# Mutating a nanobody against ribose 5-phosphate isomerase B

The starting design was a nanobody (VHH) of 113 residues, modelled against ribose 5-phosphate isomerase B from candidate-phyla bacteria. All structures and binding outcomes described here were computed, not measured. Residues are numbered sequentially along each chain, without an antibody numbering scheme.

Target sequence: MIYLGADHRGYNLKEEIKKFLTENGQSFEDMGNFKYDQNDDYTDFAKLVAEKVSQNPESDKGILICGSGVGVDIAANKFRGVRSALADDIETAKQSREHDDTNVLSLPSDEVDFALAQKIVSVWLSTPFSNGEKYKRRIDKME

Starting nanobody sequence: EVQLVESGGGVVQPGGSLRLSCVASRIISDYFVRAWYRQTPGNQRDWLATIFESGPTNYADSVKGRFTVSRDNAKNTVYLQMNSLRPEDTALYYCRDALNNYWGQGTLVTVSS

This is the structural model for those sequences.
């Protein structure tokens, strides 16, 4: 399952990502926000997504969006088993999957428009972990 | 810019099979999402299947188990294998580059006796 979350600064980008996922038959669950509210806190939505991913970190994934991406990335990484990557380009997102087996993608709506976001998301979702022994060892040290 | 060309349509009896091809004009693409749609006169295009860059595929319930999407990167081609065809599968079939929103011109599939 893919879980989505965004604060007010990520709301529009989250809604466009939902359209892209729907148009390509990808199931997801939107954890909020559900409306633009300039007073909401990114922490609330990051926790909802990270809690779900933490329960099944090997199979479930999350996509989090705020203005800089930094806040949701930090919040998500406080959950055991969650490995969030902050990515504003395709190669970083791809490498985060191949090398770090990331299960949450944090996107900066201030730096990434929808055209770039859909490429980042599609590559991140479709790139498998490489299963290299050195990468497994490094991940084990984080846990 | 990407141009998409579908081929492989034709007339087939119910229960038959066809394989559609979608060739992209660019030789190299590092990132793609390719989708198949179909359209009957007077209706919107219906999504059928999507294949993502590294191989994952999604299918509409109406074709799941009968249709299979695949790719050949060396030929820059995506295929739609259609089995157990039914008269309601008669439509114009389109290939789409979902990341850049390019559509092919379509290939006609007719399923009838």
């Amino acid at each position: 399952m893919i879980y989505l979350g965004a604060d007010h600064r990520g709301y529009n980008l989250k809604e466009e990502i939902k359209k892209f996922l729907t148009e390509n038959g990808q199931s997801f669950e939107d954890m909020g926000n559900f409306k633009y509210d300039q007073n909401d806190d990114y922490t609330d939505f990051a926790k909802l997504v990270a809690e779900k991913v933490s329960q099944n970190p090997e199979s479930d994934k999350g996509i989090l969006i705020c203005g800089s991406g930094v806040g949701v990335d930090i919040a998500a990484n406080k959950f055991r088993g969650v490995r969030s990557a902050l990515a504003d380009d395709i190669e970083t997102a791809k490498q985060s999957r191949e090398h770090d087996d990331t299960n949450v993608l944090s996107l900066p709506s201030d730096e990434v428009d929808f055209a770039l976001a859909q490429k980042i998301v599609s590559v991140w979702l479709s790139t498998p972990f490489s299963n290299g022994e050195k990468y497994k060892r490094r991940i084990d040290k984080m846990e | 810019e990407v141009q998409l060309v579908e081929s492989g349509g034709g007339v087939v009896q119910p229960g038959g099979s066809l394989r559609l091809s979608c060739v992209a004009s660019r030789i190299i693409s590092d990132y793609f999402v390719r989708a198949w749609y179909r359209q009957t006169p007077g209706n919107q295009r219906d999504w059928l299947a999507t294949i993502f860059e590294s191989g994952p595929t999604n299918y509409a319930d109406s074709v799941k188990g009968r249709f299979t999407v695949s790719r050949d990167n060396a030929k820059n081609t995506v295929y739609l294998q259609m089995n157990s065809l039914r008269p309601e599968d008669t439509a114009l079939y389109y290939c789409r580059d979902a990341l850049n929103n390019y559509w092919g011109q379509g290939t006609l599939v007719t399923v009838s006796s």

The nanobody lay across a largely helical surface, using its framework and all three CDR loops. In CDR1, Tyr31 sat against the target's Ile90, Glu91 and Val123. In CDR2, Thr50 and Asn58 hydrogen-bonded to target Asn24, while Ser54 and Pro56 met Ser126. In CDR3, Arg96 formed a salt bridge with target Glu23, and Leu99 rested on Phe20 and Gln118. From the framework, Tyr37 hydrogen-bonded to the backbone of target Glu23, and Trp47 covered Asn24 and Gly25.

Each mutant was made from, and compared with, the best design up to that point, called the baseline.

## 1. Y31Q

Tyr31 in CDR1 packed against the target's Ile90 and Val123 and hydrogen-bonded to Glu91. Binding was evaluated for Y31Q, which greatly hurt the predicted interaction. The mutant could not be placed reliably on the target. Glutamine can form hydrogen bonds, but it is shorter and lacks the ring that probably suited the two hydrophobic neighbours.

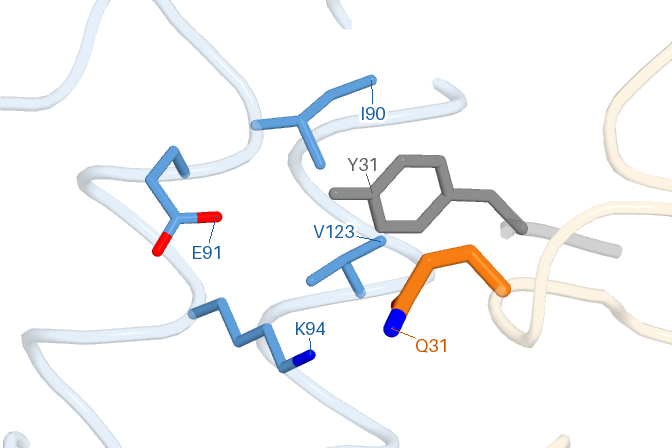
Y31Q beside target Ile90, Glu91, Lys94 and Val123, with the old side chain in gray, the new one in orange and target residues in blue. In every panel, a dashed line is a polar contact in that particular model; the text follows the consensus of the predictions, so the two can differ.

## 2. E53I

Glu53 in CDR2 only grazed the target's Ser126. With E53I, the nanobody was predicted to grip about as tightly as the baseline. Isoleucine packed against target Ser122 and Val123, but this added contact evidently brought no net benefit, and the mutation was not kept.

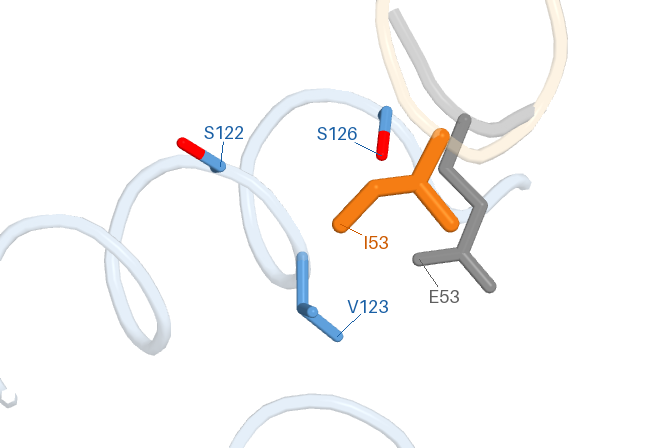
E53I with target Ser122, Val123 and Ser126.

## 3. A98I

Ala98 in CDR3 lightly brushed the target's Phe20, Asn24 and Gln118. The mutation A98I rendered the modelled nanobody far less sticky, and no dependable binding orientation emerged. A larger, wholly nonpolar side chain may have been hard to accommodate beside the polar amide of Asn24.

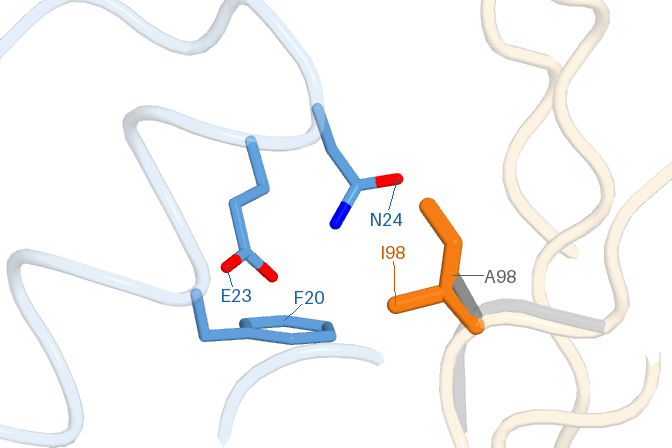
A98I overlaid on the baseline pose, with target Phe20, Glu23 and Asn24.

## 4. T50Y and N58Q

In CDR2, Thr50 packed on and hydrogen-bonded to the target's Asn24, while Asn58 bonded to that residue's backbone and touched Gly25. Checked in silico, T50Y with N58Q looked like a major downgrade. The complex had no trustworthy arrangement. Both replacements were larger and may have crowded the end of this target helix, although their effects could not be separated.

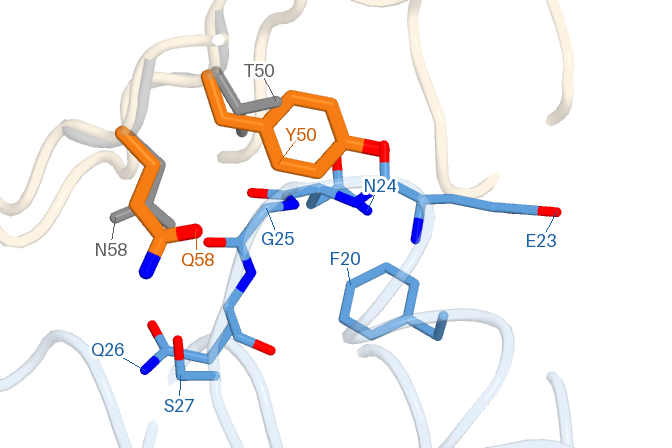
T50Y and N58Q overlaid on the baseline pose, with target Phe20, Glu23, Asn24, Gly25, Gln26 and Ser27.

## 5. Y31F and F52M

Y31F removed the hydroxyl through which Tyr31 could bond to target Glu91. F52M replaced a CDR2 ring that lay in faint contact with the target's Asn24, Gln26, Ser122 and Ser126. Together they were predicted to harm binding severely, and the nanobody's position became uncertain. The lost hydrogen bond was one plausible cause, but the change at position 52 could equally have been responsible.

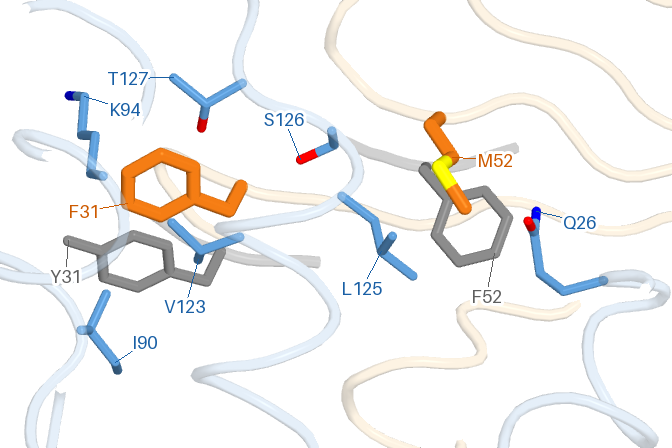
Y31F and F52M with target Gln26, Ile90, Lys94, Val123, Leu125, Ser126 and Thr127.

## 6. V33A

Val33 in CDR1 made only marginal contact with the target's Phe20, Asn24 and Ser122. Once V33A was made, the expected grip was much looser than the baseline's, and no convincing complex formed. Such light contacts did not explain so large a loss. The valine may have filled space or supported neighbouring nanobody side chains.

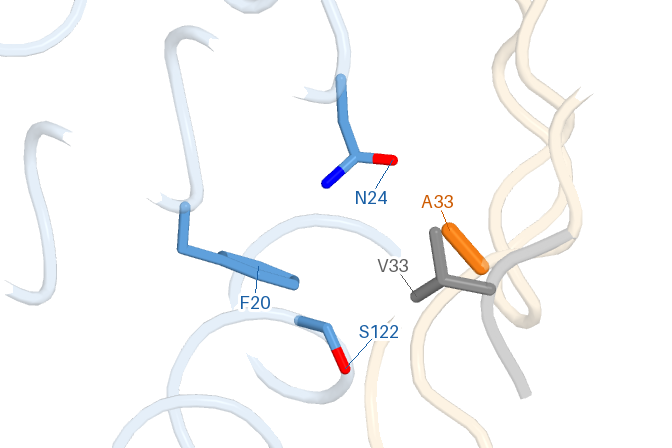
V33A overlaid on the baseline pose, with target Phe20, Asn24 and Ser122.

## 7. L99N

Leu99 in CDR3 packed against the target's Phe20 and Gln118, and its backbone hydrogen-bonded to Gln118. L99N left the nanobody much less adhesive in the prediction, without a reliable placement. Asparagine resembles leucine in outline but is polar, so it probably made a poor partner for the ring of Phe20.

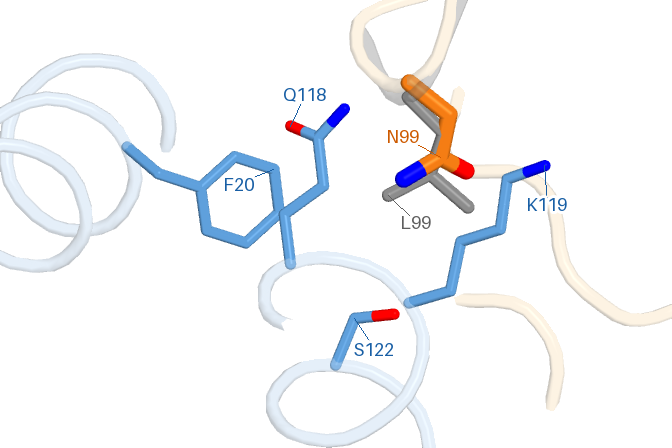
L99N with target Phe20, Gln118, Lys119 and Ser122.

## 8. Y31L and R96H

This mutant changed both Tyr31, which contacted target Ile90, Glu91 and Val123, and Arg96, the CDR3 partner of target Glu23. By computation, Y31L with R96H was a steep step down, and its binding mode was unresolved. Leucine has no hydrogen-bonding side chain, and histidine is shorter than arginine and mostly uncharged at neutral pH. Losing either glutamate contact could have mattered.

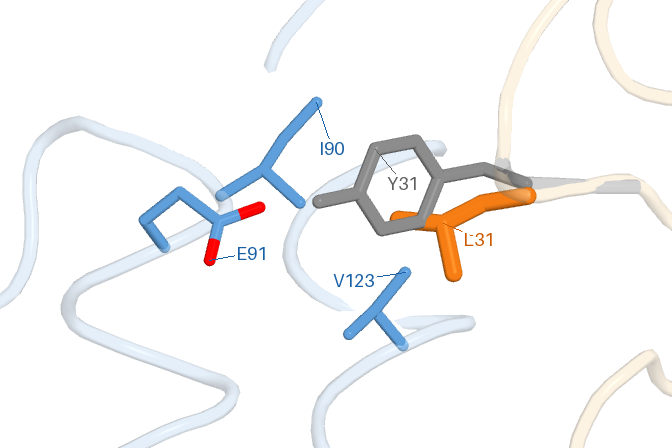
Y31L overlaid on the baseline pose, with target Ile90, Glu91 and Val123.

## 9. L99F

L99F put an aromatic ring where Leu99 had rested on the target's Phe20 and Gln118. On evaluation, it weakened predicted binding, and the model gave no secure orientation. Because phenylalanine is also hydrophobic, the result suggested that this site was sensitive to size and shape as well as polarity.

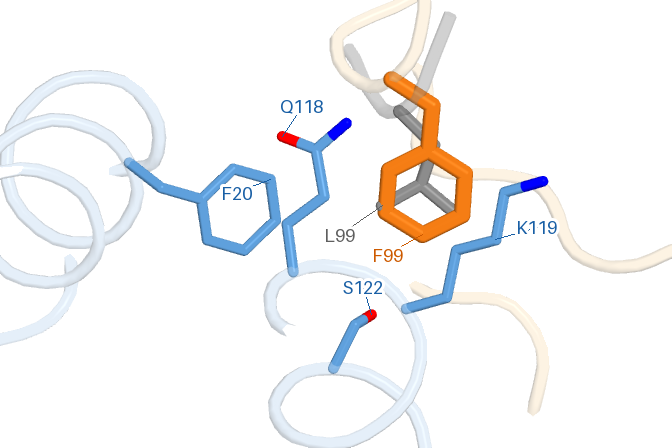
L99F with target Phe20, Gln118, Lys119 and Ser122.

## 10. P56Q and L99M

Pro56 in CDR2 lay against the target's Ser126, and Leu99 against Phe20 and Gln118. Carrying P56Q and L99M, the nanobody was expected to hold on far more loosely than the baseline. It could not be positioned with confidence. A polar side chain at 56 or an unbranched one at 99 may have packed poorly, but neither was tested alone.

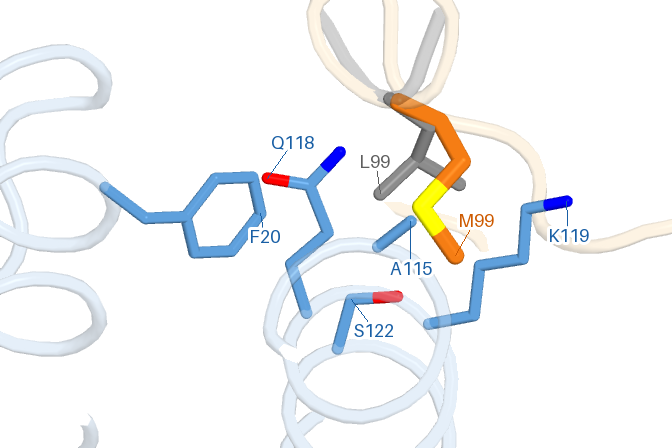
L99M overlaid on the baseline pose, with target Phe20, Ala115, Gln118, Lys119 and Ser122.

## 11. F52Q and P56L

Both sites lay in CDR2 near the target's Ser126, which Phe52 skimmed and Pro56 packed against. F52Q with P56L sharply reduced the modelled stickiness and left no well-defined complex. This mutant shared the loss of the Phe52 ring with mutant 5, hinting that the ring mattered, although each carried a second mutation.

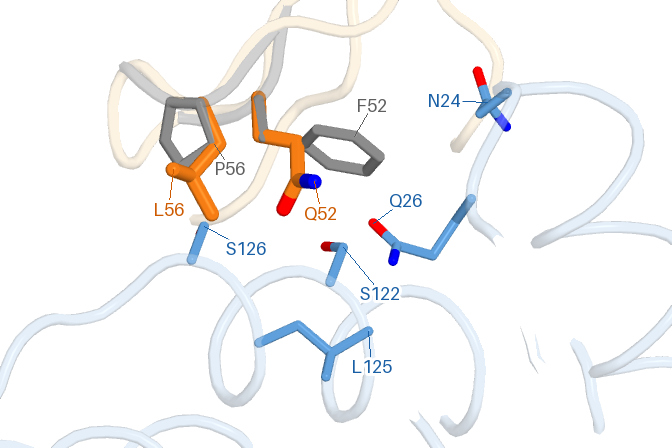
F52Q and P56L with target Asn24, Gln26, Ser122, Leu125 and Ser126.

## 12. A98T

The methyl group of Ala98 lay just within reach of the target's Phe20, Asn24 and Gln118. Examined in silico, A98T looked like an upgrade. Threonine packed against Asn24 and hydrogen-bonded to it. Like the isoleucine of mutant 3, threonine is branched, but it is smaller and its hydroxyl offered the amide a polar partner, which probably explained the difference. A98T entered the baseline.

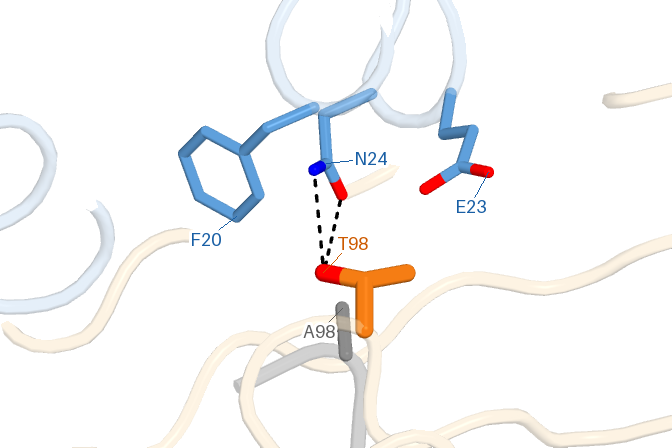
A98T with target Phe20, Glu23 and Asn24.

## 13. E53Y and N58L

In the new baseline, Glu53 had no consistent contact with the target, while Asn58 bonded to the backbone of target Asn24 and touched Gly25. Binding was assessed for E53Y with N58L, and the prediction improved.

Tyr53 packed on target Val123 and hydrogen-bonded to Thr127, while Leu58 gave up the asparagine's contacts and packed on Gln26. Nearby, Phe52 settled against target Ser122, although Thr50 lost a hydrogen bond to Asn24 and Ser54 lost its packing on Ser126. Tyrosine may have offered a polar contact that isoleucine could not in mutant 2, but the credit belonged to the pair. Both mutations were carried forward.

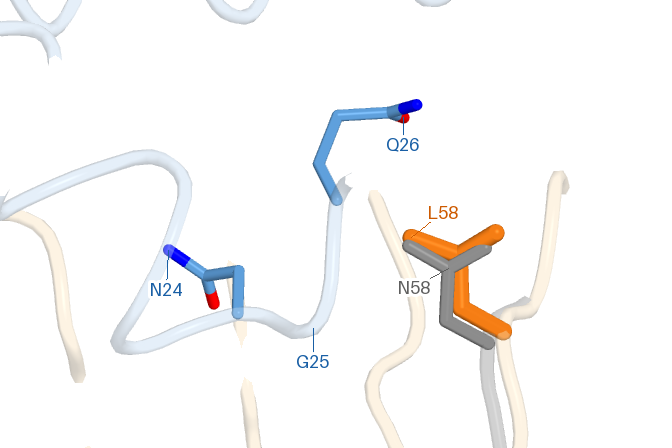
N58L with target Asn24, Gly25 and Gln26.

## 14. P56M

Pro56 still packed only against the target's Ser126. With P56M in place, the nanobody was predicted to grip far more tightly than the baseline. Methionine kept that contact and extended to Leu125. Elsewhere, Ser54 packed on Ser126 again, and Tyr31 gained packing on target Lys94 and recovered its hydrogen bond to Glu91.

The long, flexible, nonpolar side chain probably reached hydrophobic surface that proline could not, and may have helped seat the whole nanobody. Glutamine and leucine had been tried here only alongside other mutations, so they offered no clean comparison. P56M joined the baseline.

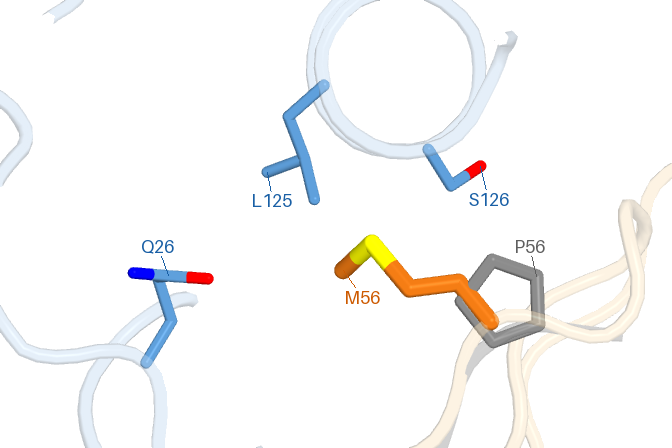
P56M with target Gln26, Leu125 and Ser126.

## 15. R96T and L99R

Arg96 now both packed on and formed a salt bridge with target Glu23, and Leu99 lay against Phe20, Gln118 and Lys119. R96T with L99R made the nanobody far less sticky by computation, with no credible placement. Threonine could not supply the salt bridge, and arginine at 99 would have brought a positive charge near Lys119. Either could have caused the loss.

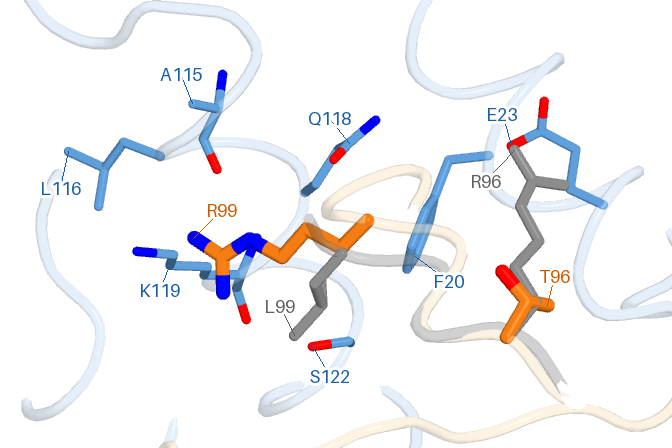
R96T and L99R overlaid on the baseline pose, with target Phe20, Glu23, Ala115, Leu116, Gln118, Lys119 and Ser122.

## 16. R96G and L99V

R96G removed the side chain paired with target Glu23, and L99V shortened the one covering Phe20, Gln118 and Lys119. The computed verdict on the pair was a downgrade. Gly96 made no lasting contact, though Thr98 now packed on Glu23. Val99 packed only on Phe20, with a backbone hydrogen bond to Gln118. The missing salt bridge and reduced packing were both plausible causes.

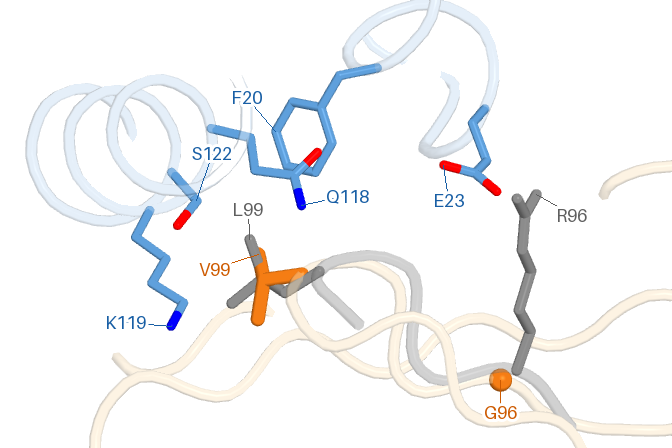
R96G and L99V with target Phe20, Glu23, Gln118, Lys119 and Ser122.

## 17. T98V

Thr98 packed against and hydrogen-bonded to the target's Asn24. When T98V was evaluated, predicted binding suffered greatly. Valine packed on Phe20 instead of Asn24, and Leu99 lost contact with target Lys119. Valine has nearly the shape of threonine, with a methyl in place of the hydroxyl, so the comparison pointed to the hydrogen bond as the source of threonine's advantage.

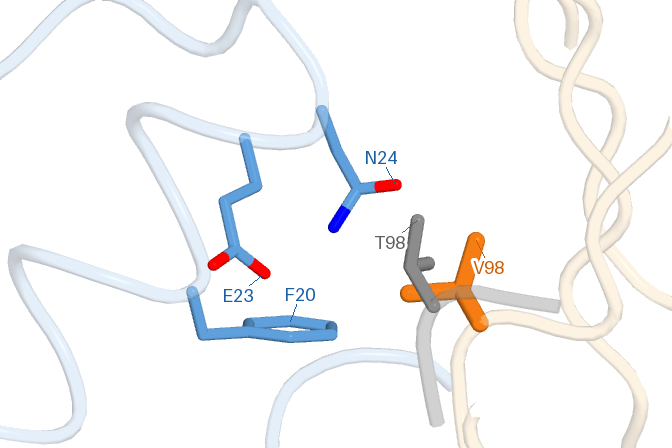
T98V with target Phe20, Glu23 and Asn24.

## 18. T98F

T98F exchanged the small, polar partner of target Asn24 for an aromatic ring. The modelled grip was much weaker than the baseline's. Phe98 packed on the target's Phe20, Glu23 and Asn24 but formed no hydrogen bond. Leu99 lost its packing on Phe20, and the Thr50 hydrogen bond moved from the backbone of Asn24 to its side chain. The ring apparently gained contact at its neighbour's expense while forfeiting a useful polar interaction.

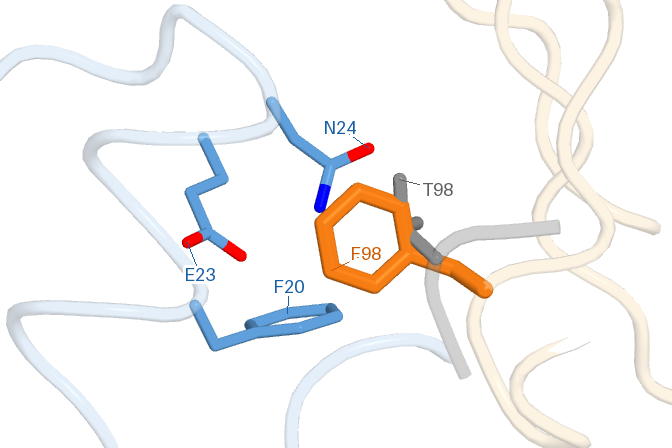
T98F with target Phe20, Glu23 and Asn24.

## The final design and the target's preferences

The best design was mutant 14, which carried E53Y, P56M, N58L and A98T. It was predicted to bind far better than the starting nanobody, and its interface was modelled with confidence.

Final nanobody sequence: EVQLVESGGGVVQPGGSLRLSCVASRIISDYFVRAWYRQTPGNQRDWLATIFYSGMTLYADSVKGRFTVSRDNAKNTVYLQMNSLRPEDTALYYCRDTLNNYWGQGTLVTVSS

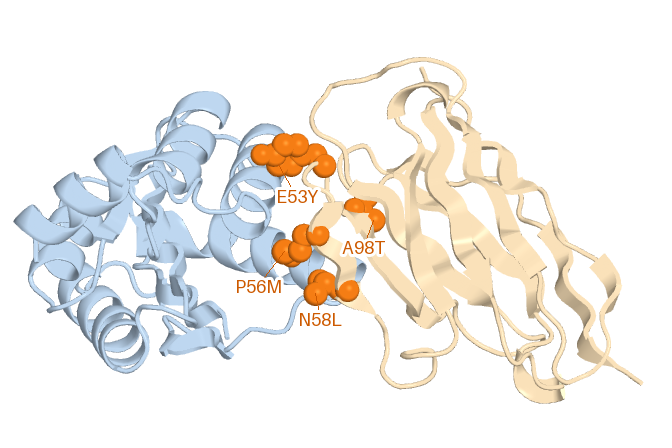
The whole final complex, with the target in pale blue, the nanobody in pale orange and side chains that differ from the start as orange spheres.

In CDR3, the predictions favored a small hydrogen-bonding residue, threonine, at position 98 beside target Asn24, and leucine at 99 against Phe20, Gln118 and Lys119. Arg96 supplied the positive partner for Glu23, though it was never mutated alone. In CDR1, they favored Val33 and a tyrosine at 31, which combined packing on target Ile90, Lys94 and Val123 with a hydrogen bond to Glu91.

In CDR2, the clearest preference was for a long nonpolar side chain, methionine, at 56 against target Leu125 and Ser126. Tyr53, reaching Val123 and Thr127, and Leu58, on Gln26, were favored as a pair. Thr50 and Phe52 appeared worth keeping, on the weaker evidence of double mutants. Ser54 and the framework residues Tyr37 and Trp47 also contacted the target but went untested.

The predictions argued against larger nonpolar residues at 98, asparagine or phenylalanine at 99, glutamine at 31 and alanine at 33. Added contact alone did not ensure a gain. The favored side chains gave the target's polar groups a partner and covered its hydrophobic patches without displacing their neighbours.